Side-chain edits in a minibinder against a DUF1801 protein

The target is a DUF1801 domain-containing protein from the Bacteroidota/Chlorobiota group.

Target sequence: MPLSKRMPAAARQLESKRTGTFDDLLRQRPPELQEIALRLRALVWAAFPKSQETIWPTGWRMALYKEHAETCGIQVNNGYCNLYFMRGAELPDPDGLLVGTGKKIRHVKVRSIEELEQLSPLLKKLLRQAKKLAKGKEG

Starting binder: MSEEEEIEREADRLAVDLYETVDHMVYLFPELKPYRDEFFEIVDNPDDPDALERLRELFRKVSKIAGFDFEDEKEQQLSNVDRIRRLLRRLQ

A model of the two together, with the target as the first chain:
């Protein structure tokens, strides 16, 4: 039987689900990845306590944070989490943590709790710089 | 549920993963909107002998347009399309 169910543009008129919860990103992930994601979320909330969180629980599996504009995101993958900085190319990065070659977005990949503990002070510094960048655009 | 229905459901799940990934990419990179339907057309025709190569080229193109490295997304969706093709062969 052919894959006729896969067809129609009408079925795709529905937008991607963006009303999930952060727990939906964690579902069926090993406990260590869940903890990494939750601790990254706490770091984001500390820097952007008034940000709007939007969850993409399937497909890319990401939490996005918006304060005026998109500031950062947390992606939960198989084996690691990424912390995305939507204006990462504009951030000072003296410790060389940011990865990426694109025009705007950079990320930091976190693979374990031990790595997160080592990175946490540096991630706080990056998040403070991202907050300063976001505030500079309010004017 | 028959074996055929189970195979079709799994193939549908894999295709939906691509649809949602592309919608998220377009949300973050609105300049990719013109390429959305091409992504969907590829996954809707996974038995096209060129499907995997077309998908690789499309990811290369959109990475350049967005200025973003979609390598992880590309590898995931190539794997999904390849698996959909194998599932279809079991129905024949």
């Amino acid at each position: 039987m052919p894959l006729s169910k896969r067809m129609p543009a009408a079925a795709r008129q529905l937008e991607s689900k963006r009303t999930g919860t952060f727990d939906d990103l964690l579902r069926q992930r090993p406990p260590e990845l869940q903890e990494i994601a939750l601790r990254l979320r706490a770091l984001v909330w500390a820097a952007f306590p008034k940000s709007q969180e939007t969850i993409w629980p399937t497909g890319w599996r990401m939490a996005l944070y918006k304060e005026h504009a998109e500031t950062c995101g947390i992606q939960v993958n198989n084996g690691y989490c990424n912390l995305y900085f939507m204006r990462g190319a504009e951030l000072p990065d003296p410790d060389g943590l940011l990865v990426g070659t694109g025009k705007k977005i950079r990320h930091v990949k976190v693979r374990s709790i031990e790595e997160l503990e080592q990175l946490s002070p540096l991630l706080k510094k990056l998040l403070r710089q991202a907050k300063k960048l976001a505030k500079g655009k309010e004017g | 549920m028959s074996e055929e229905e189970e195979i079709e459901r799994e193939a549908d799940r894999l295709a939906v993963d691509l649809y949602e990934t592309v919608d998220h990419m377009v949300y973050l990179f609105p300049e990719l909107k013109p390429y959305r339907d091409e992504f969907f057309e590829i996954v809707d025709n996974p038995d096209d002998p060129d499907a995997l190569e077309r998908l690789r080229e499309l990811f290369r193109k959109v990475s350049k347009i967005a200025g973003f490295d979609f390598e992880d997304e590309k590898e995931q969706q190539l794997s999904n399309v390849d698996r959909i093709r194998r599932l279809l062969r079991r129905l024949q």

All structures and binding effects here are computed, not measured.

The first variant changes glutamate 20 to tyrosine in binder helix 1, where the glutamate hydrogen-bonds to target Thr58. Once tyrosine is introduced, the predicted interaction strengthens greatly, making this the baseline. Tyr20 lies against target Arg18 and Thr58 and hydrogen-bonds to the Glu15 backbone. Binder Leu28 also reaches target Trp56, so the gain may not be purely local.

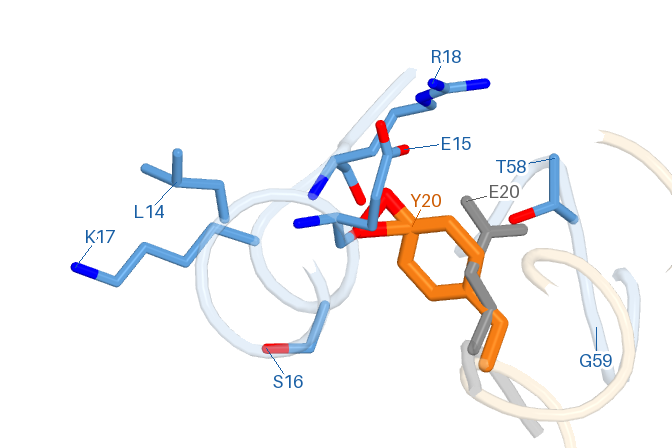
Glutamate 20 to tyrosine near target Glu15, Arg18 and Thr58, with the old side chain gray, the new one orange and target residues blue. Dashes in these pictures mark polar contacts in a single prediction; only those that persist from model to model count as bonds in the text.

Next come aspartate 23 to proline, at a helix 1 position without steady contact, and aspartate 72 to serine in helix 4, where the aspartate hydrogen-bonds to target Tyr80. What the pair does, basically, is reduce predicted binding sharply. No reliable pose emerges. Proline could disrupt the helix, or serine could fall short of Tyr80.

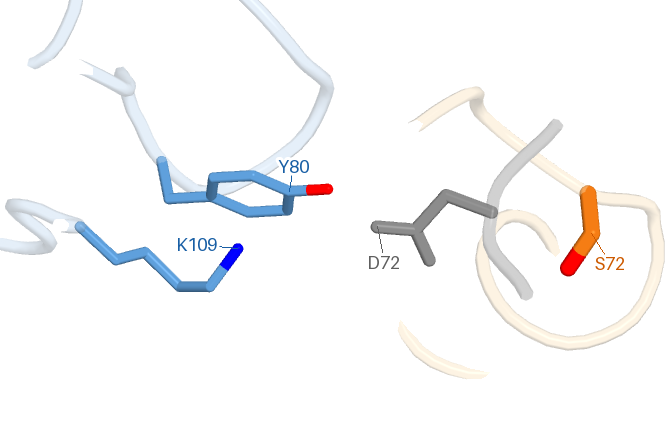
Aspartate 72 to serine near target Tyr80 and Lys109.

Aspartate 12 to isoleucine replaces a helix 1 salt bridge to target Arg6. If tested, it should come out far behind the baseline. The model cannot place this binder confidently, perhaps because the site needs a polar side chain.

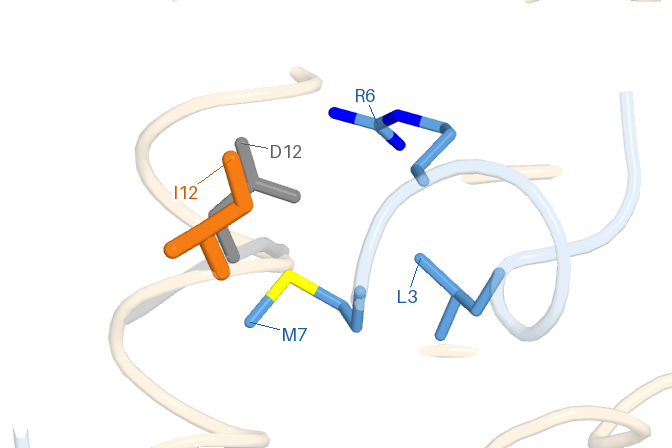
Aspartate 12 to isoleucine, laid onto the earlier pose near target Leu3, Arg6 and Met7.

Proline 46 to glutamate alters a binder loop position with no steady contact, while glutamate 73 to arginine alters a helix 4 residue resting on target Trp60. Once both are in, the predicted interaction weakens. Arg73 hydrogen-bonds to target Asn77 and the Gly59 and Trp60 backbone, but the pose shifts and binder Tyr27 loses target Glu70, possibly outweighing those gains.

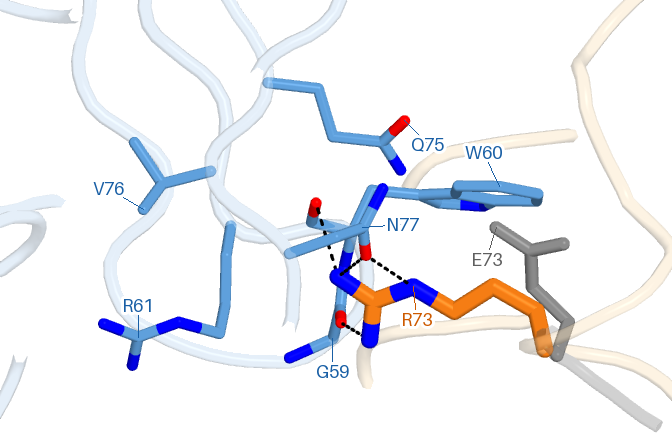
Glutamate 73 to arginine near target Gly59, Trp60 and Asn77.

Aspartate 23 to asparagine comes with histidine 24 to methionine. In helix 1, Asp23 has no steady partner, whereas His24 contacts target Trp56 and Trp60 and hydrogen-bonds to the latter's backbone. Together the edits cut predicted binding heavily. Met24 reaches target Met62 and Leu64 as the pose shifts, but cannot supply that hydrogen bond, a plausible cause.

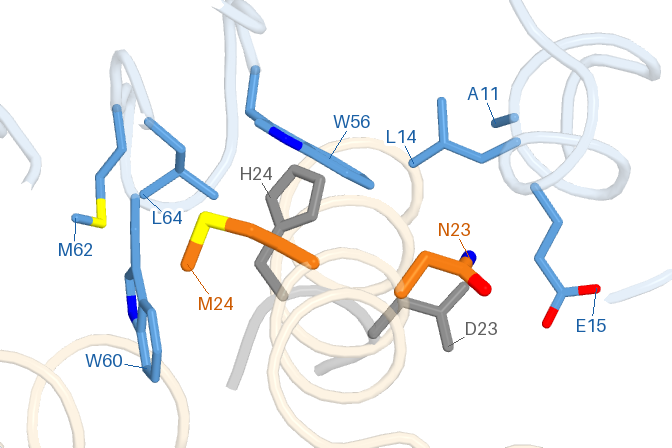
Histidine 24 to methionine and aspartate 23 to asparagine near target Trp56, Trp60 and Met62.

Valine 16 to leucine enlarges a helix 1 residue that grazes target Met7. If tested, it should finish about level with the baseline. Leucine only brushes target Leu3 and Met7, probably burying little extra surface.

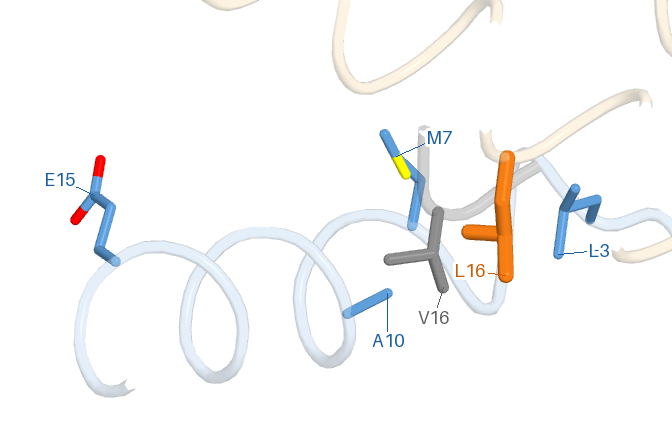
Valine 16 to leucine near target Leu3 and Met7.

Tyrosine 20 to asparagine and histidine 24 to isoleucine replace the binder residues facing target Arg18 and Thr58, and Trp56 and Trp60, respectively. Once they are introduced, the modelled interaction weakens greatly. Asn20 hydrogen-bonds to Thr58 and Ile24 touches both tryptophans, but the bond to the Trp60 backbone is again missing, which may matter most.

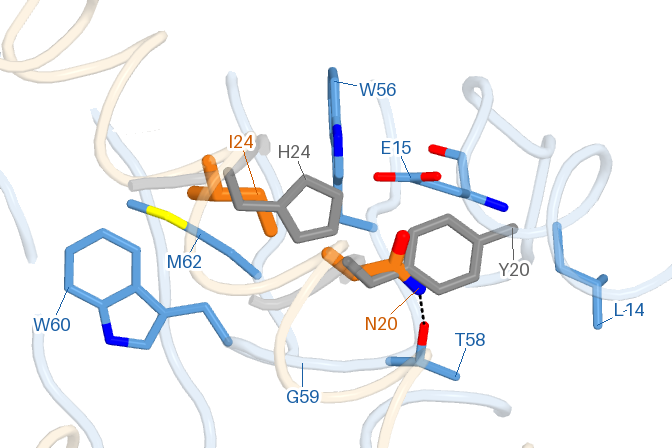
Tyrosine 20 to asparagine and histidine 24 to isoleucine near target Trp56, Thr58 and Trp60.

Tyrosine 20 to serine removes the binder ring lying against target Arg18 and Thr58. What this does is leave predicted binding about as it was, so tyrosine stays. Serine hydrogen-bonds to target Thr58 and the Ser16 backbone, suggesting that a small polar group can substitute for the ring.

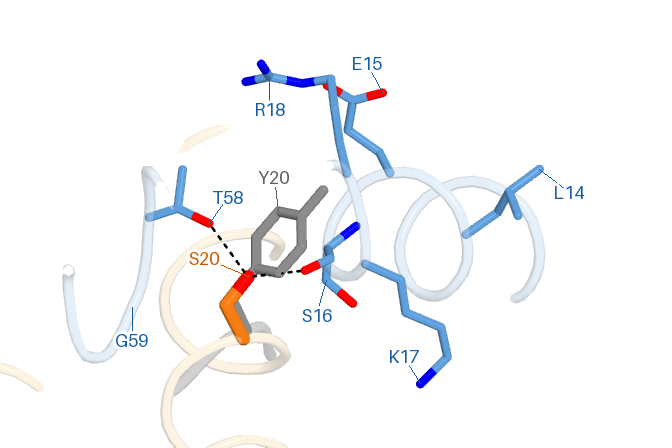
Tyrosine 20 to serine near target Ser16, Arg18 and Thr58.

Phenylalanine 29 to tryptophan enlarges a binder loop residue touching target Ile105. If tested, it should come out ahead, and it becomes the baseline. Trp29 keeps Ile105 and adds target Trp60, so the larger ring probably covers this hydrophobic patch better.

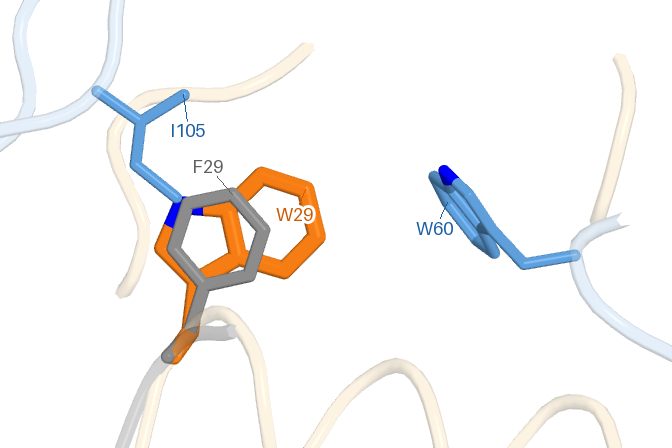
Phenylalanine 29 to tryptophan near target Trp60 and Ile105.

Aspartate 72 to tryptophan replaces the binder's hydrogen bond to target Tyr80. Once it is introduced, the predicted interaction weakens sharply. The ring settles against target Arg61, Asn77 and Asn78, and in the shifted pose binder His24 loses its backbone bond. Aspartate may help hold the binder in register.

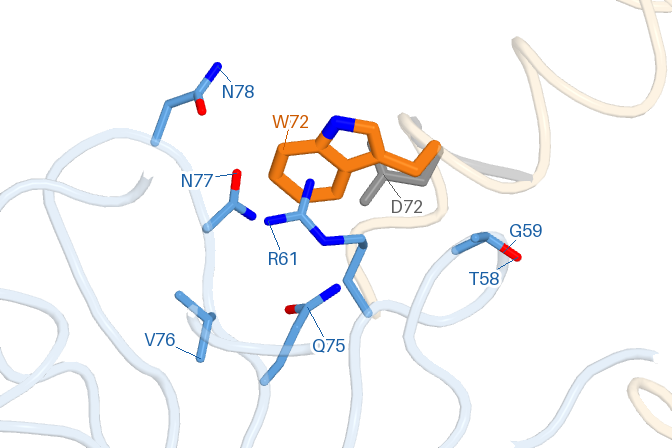
Aspartate 72 to tryptophan near target Arg61, Asn77 and Asn78, with the old binder laid onto the new pose.

Valine 16 to leucine returns, with the binder's valine now resting on target Met7. The edit leaves computed binding essentially unchanged. Leucine adds target Leu3 while binder Ile84 loses it, perhaps an even trade.

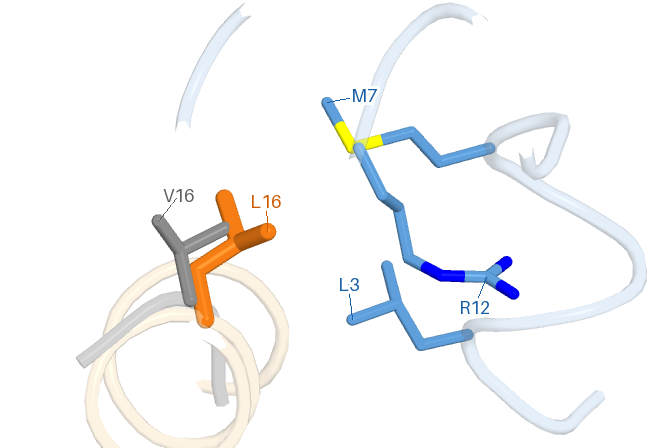
Valine 16 to leucine near target Leu3, Met7 and Arg12.

Alanine 15 to isoleucine, where helix 1 skims target Leu3, accompanies histidine 24 to tyrosine, beside target Trp56 and Trp60. If tested, the pair should fall far behind the baseline. Ile15 meets target Leu3, Arg6 and Met7, while Tyr24 hydrogen-bonds to target Glu70 instead of the Trp60 backbone. Either larger side chain could drive the accompanying shift in pose.

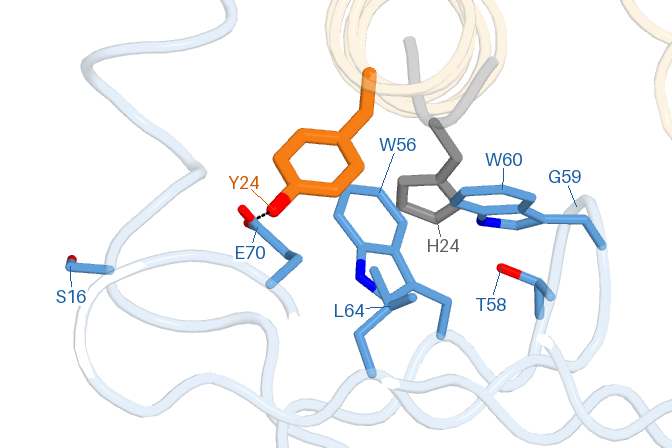
Histidine 24 to tyrosine near target Trp56, Trp60 and Glu70.

Leucine 88 to glutamine changes a helix 4 residue in light contact with target Arg6. Once glutamine is in, the predicted interaction weakens. It finds no steady partner, and binder Ile84 and Thr21 lose target Leu3 and Trp60, respectively. Leucine may support the surrounding packing, since its own contact explains little.

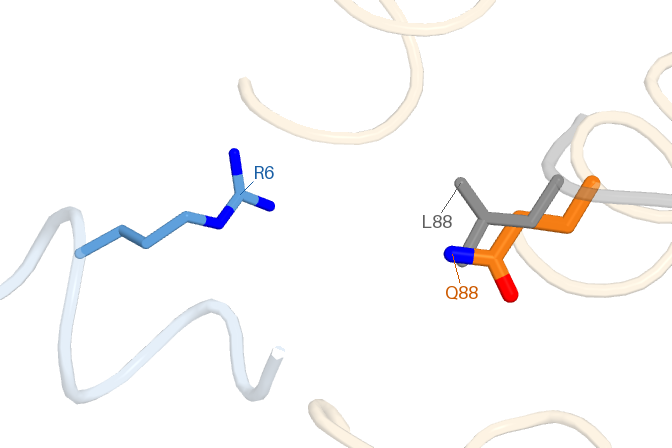
Leucine 88 to glutamine near target Arg6.

Threonine 21 to methionine lengthens a helix 1 residue lying against target Trp60. What it does is reduce predicted binding drastically. Methionine touches target Trp56 too, but in a different pose, suggesting that the original arrangement lacks room for it.

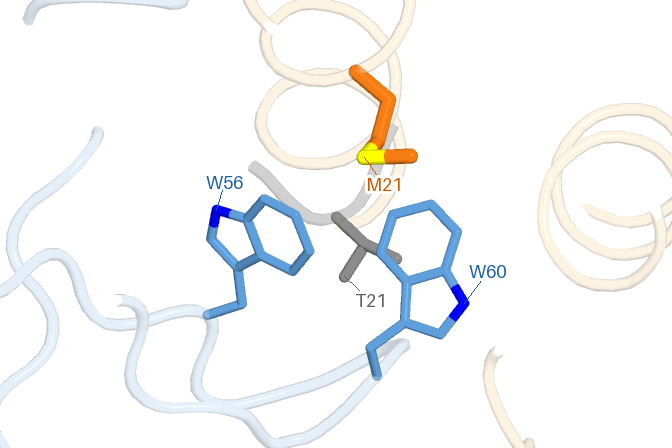
Threonine 21 to methionine near target Trp56 and Trp60, with the old binder laid onto the new pose.

Alanine 11 to isoleucine comes with tyrosine 20 to glutamate. In helix 1, Ala11 skims target Leu3 and Arg6, while Tyr20 now contacts target Glu15, Ser16 and Thr58. If tested, this variant should beat the baseline, and both edits carry forward. Ile11 rests on target Met7, Glu20 pairs with target Arg18 and hydrogen-bonds to Thr58, and binder Asp17 gains a salt bridge to target Arg61. Packing and charge pairing could both contribute, but neither edit is isolated.

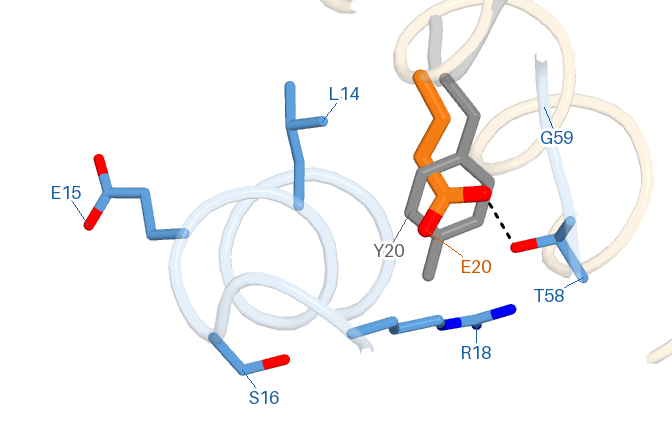
Tyrosine 20 to glutamate near target Arg18 and Thr58.

Histidine 24 to phenylalanine, alone, swaps the binder ring that meets target Trp56 and Trp60. Once it is introduced, the predicted interaction weakens greatly. Phe24 adds target Met62 and Leu64 but cannot bond to the Trp60 backbone, and binder Tyr27 and Leu28 lose Trp56. Hydrophobic contact apparently cannot replace histidine's fit and polar nitrogen.

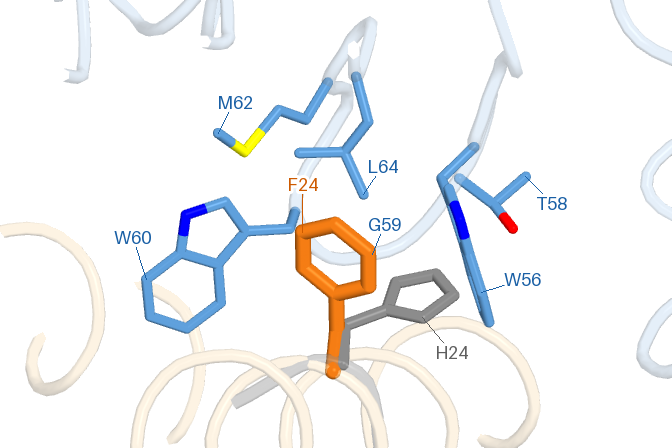
Histidine 24 to phenylalanine near target Trp56, Trp60, Met62 and Leu64.

Asparagine 45 to phenylalanine alters a binder loop residue grazing target Pro2. It leaves predicted binding roughly where it was. The ring sits against Pro2, but this end of the target chain may offer little burial.

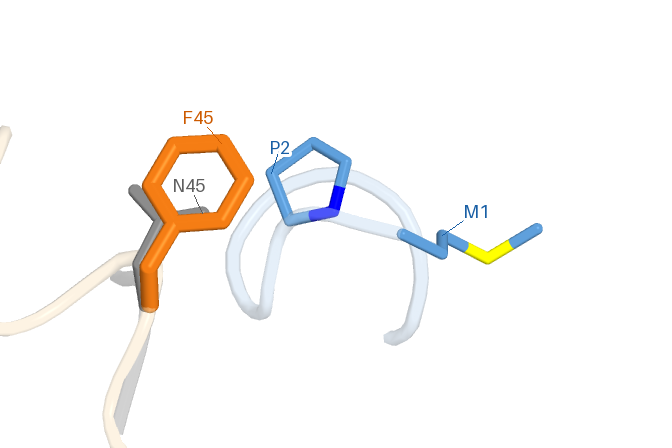
Asparagine 45 to phenylalanine near target Met1 and Pro2.

Aspartate 12 to asparagine is paired with glutamine 76 to methionine. Binder Asp12 now hydrogen-bonds to the target's Ala10 backbone, while Gln76 in helix 4 has no steady contact. If tested, the pair should run about level with the baseline. Asn12 brushes the target around Ala10, and Met76 grazes target Arg61. Given the isoleucine result, polarity may matter more than charge at position 12.

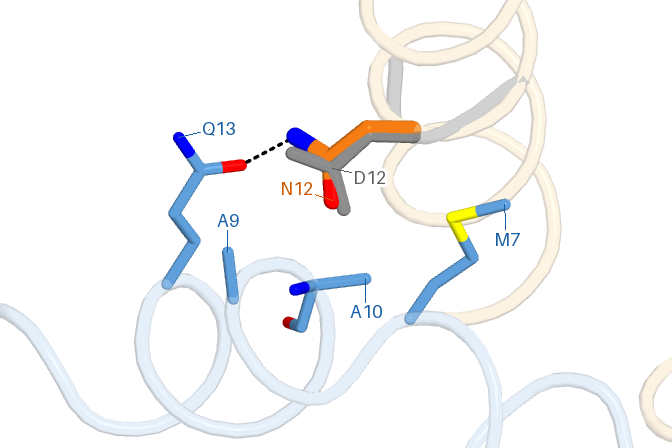
Aspartate 12 to asparagine near target Met7, Ala10 and Gln13.

Proline 46 to asparagine and aspartate 72 to leucine replace binder residues that touch target Leu3 and hydrogen-bond to target Tyr80, respectively. Once both are introduced, the predicted interaction weakens sharply. Asn46 hardly reaches Leu3, and Leu72 touches Tyr80 without a hydrogen bond. That lost bond fits the other results at position 72, though losing proline could contribute.

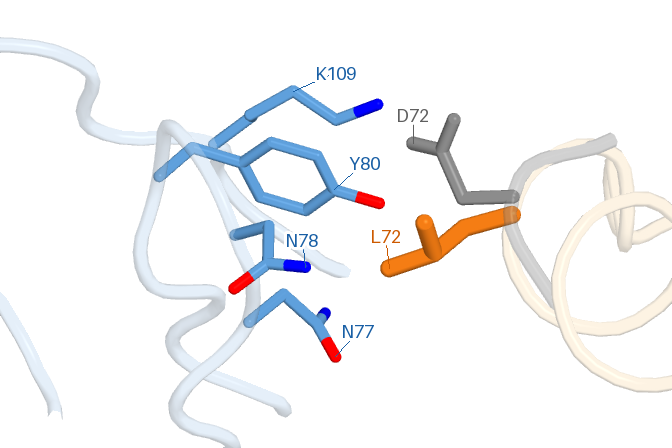
Aspartate 72 to leucine near target Tyr80 and Lys109.

The best design is the variant that introduced Ile11 and restored Glu20. It has a confidently modelled interface and is predicted to bind far better than the start, differing only by alanine 11 to isoleucine and phenylalanine 29 to tryptophan.

Final binder: MSEEEEIEREIDRLAVDLYETVDHMVYLWPELKPYRDEFFEIVDNPDDPDALERLRELFRKVSKIAGFDFEDEKEQQLSNVDRIRRLLRRLQ

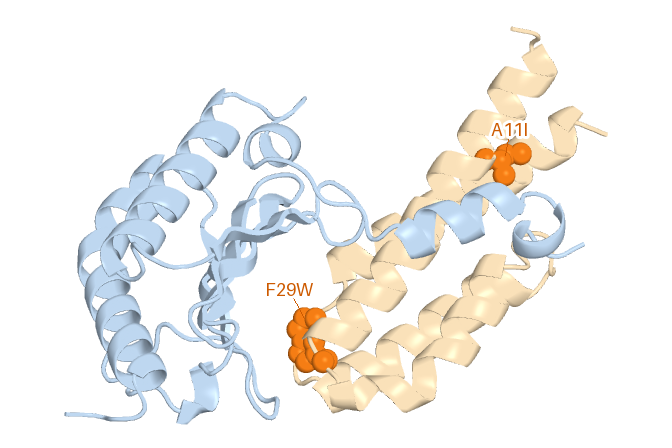
The final complex, with the target pale blue, the binder pale orange and side chains that differ from the start as orange spheres.

The predictions favor a binder built around the target's Trp56 and Trp60. On the binder, that means histidine at 24 for the bond to the Trp60 backbone, a compact residue like threonine at 21, hydrophobic support from Met25, Tyr27 and Leu28, and tryptophan at 29 spanning target Trp60 and Ile105. Around this core, they favor binder Asp72 facing target Tyr80, a polar residue at 12, leucine at 88, and Ile11 on target Met7 combined with Glu20 beside target Arg18 and Thr58, though position 20 accepts varied hydrogen-bonding side chains.

Extra bulk at binder positions 16 and 45 brings no predicted gain. The edits to avoid are those that trade the hydrogen bonds of His24 or Asp72 for more hydrophobic contact, or lengthen a central side chain enough to move the binder.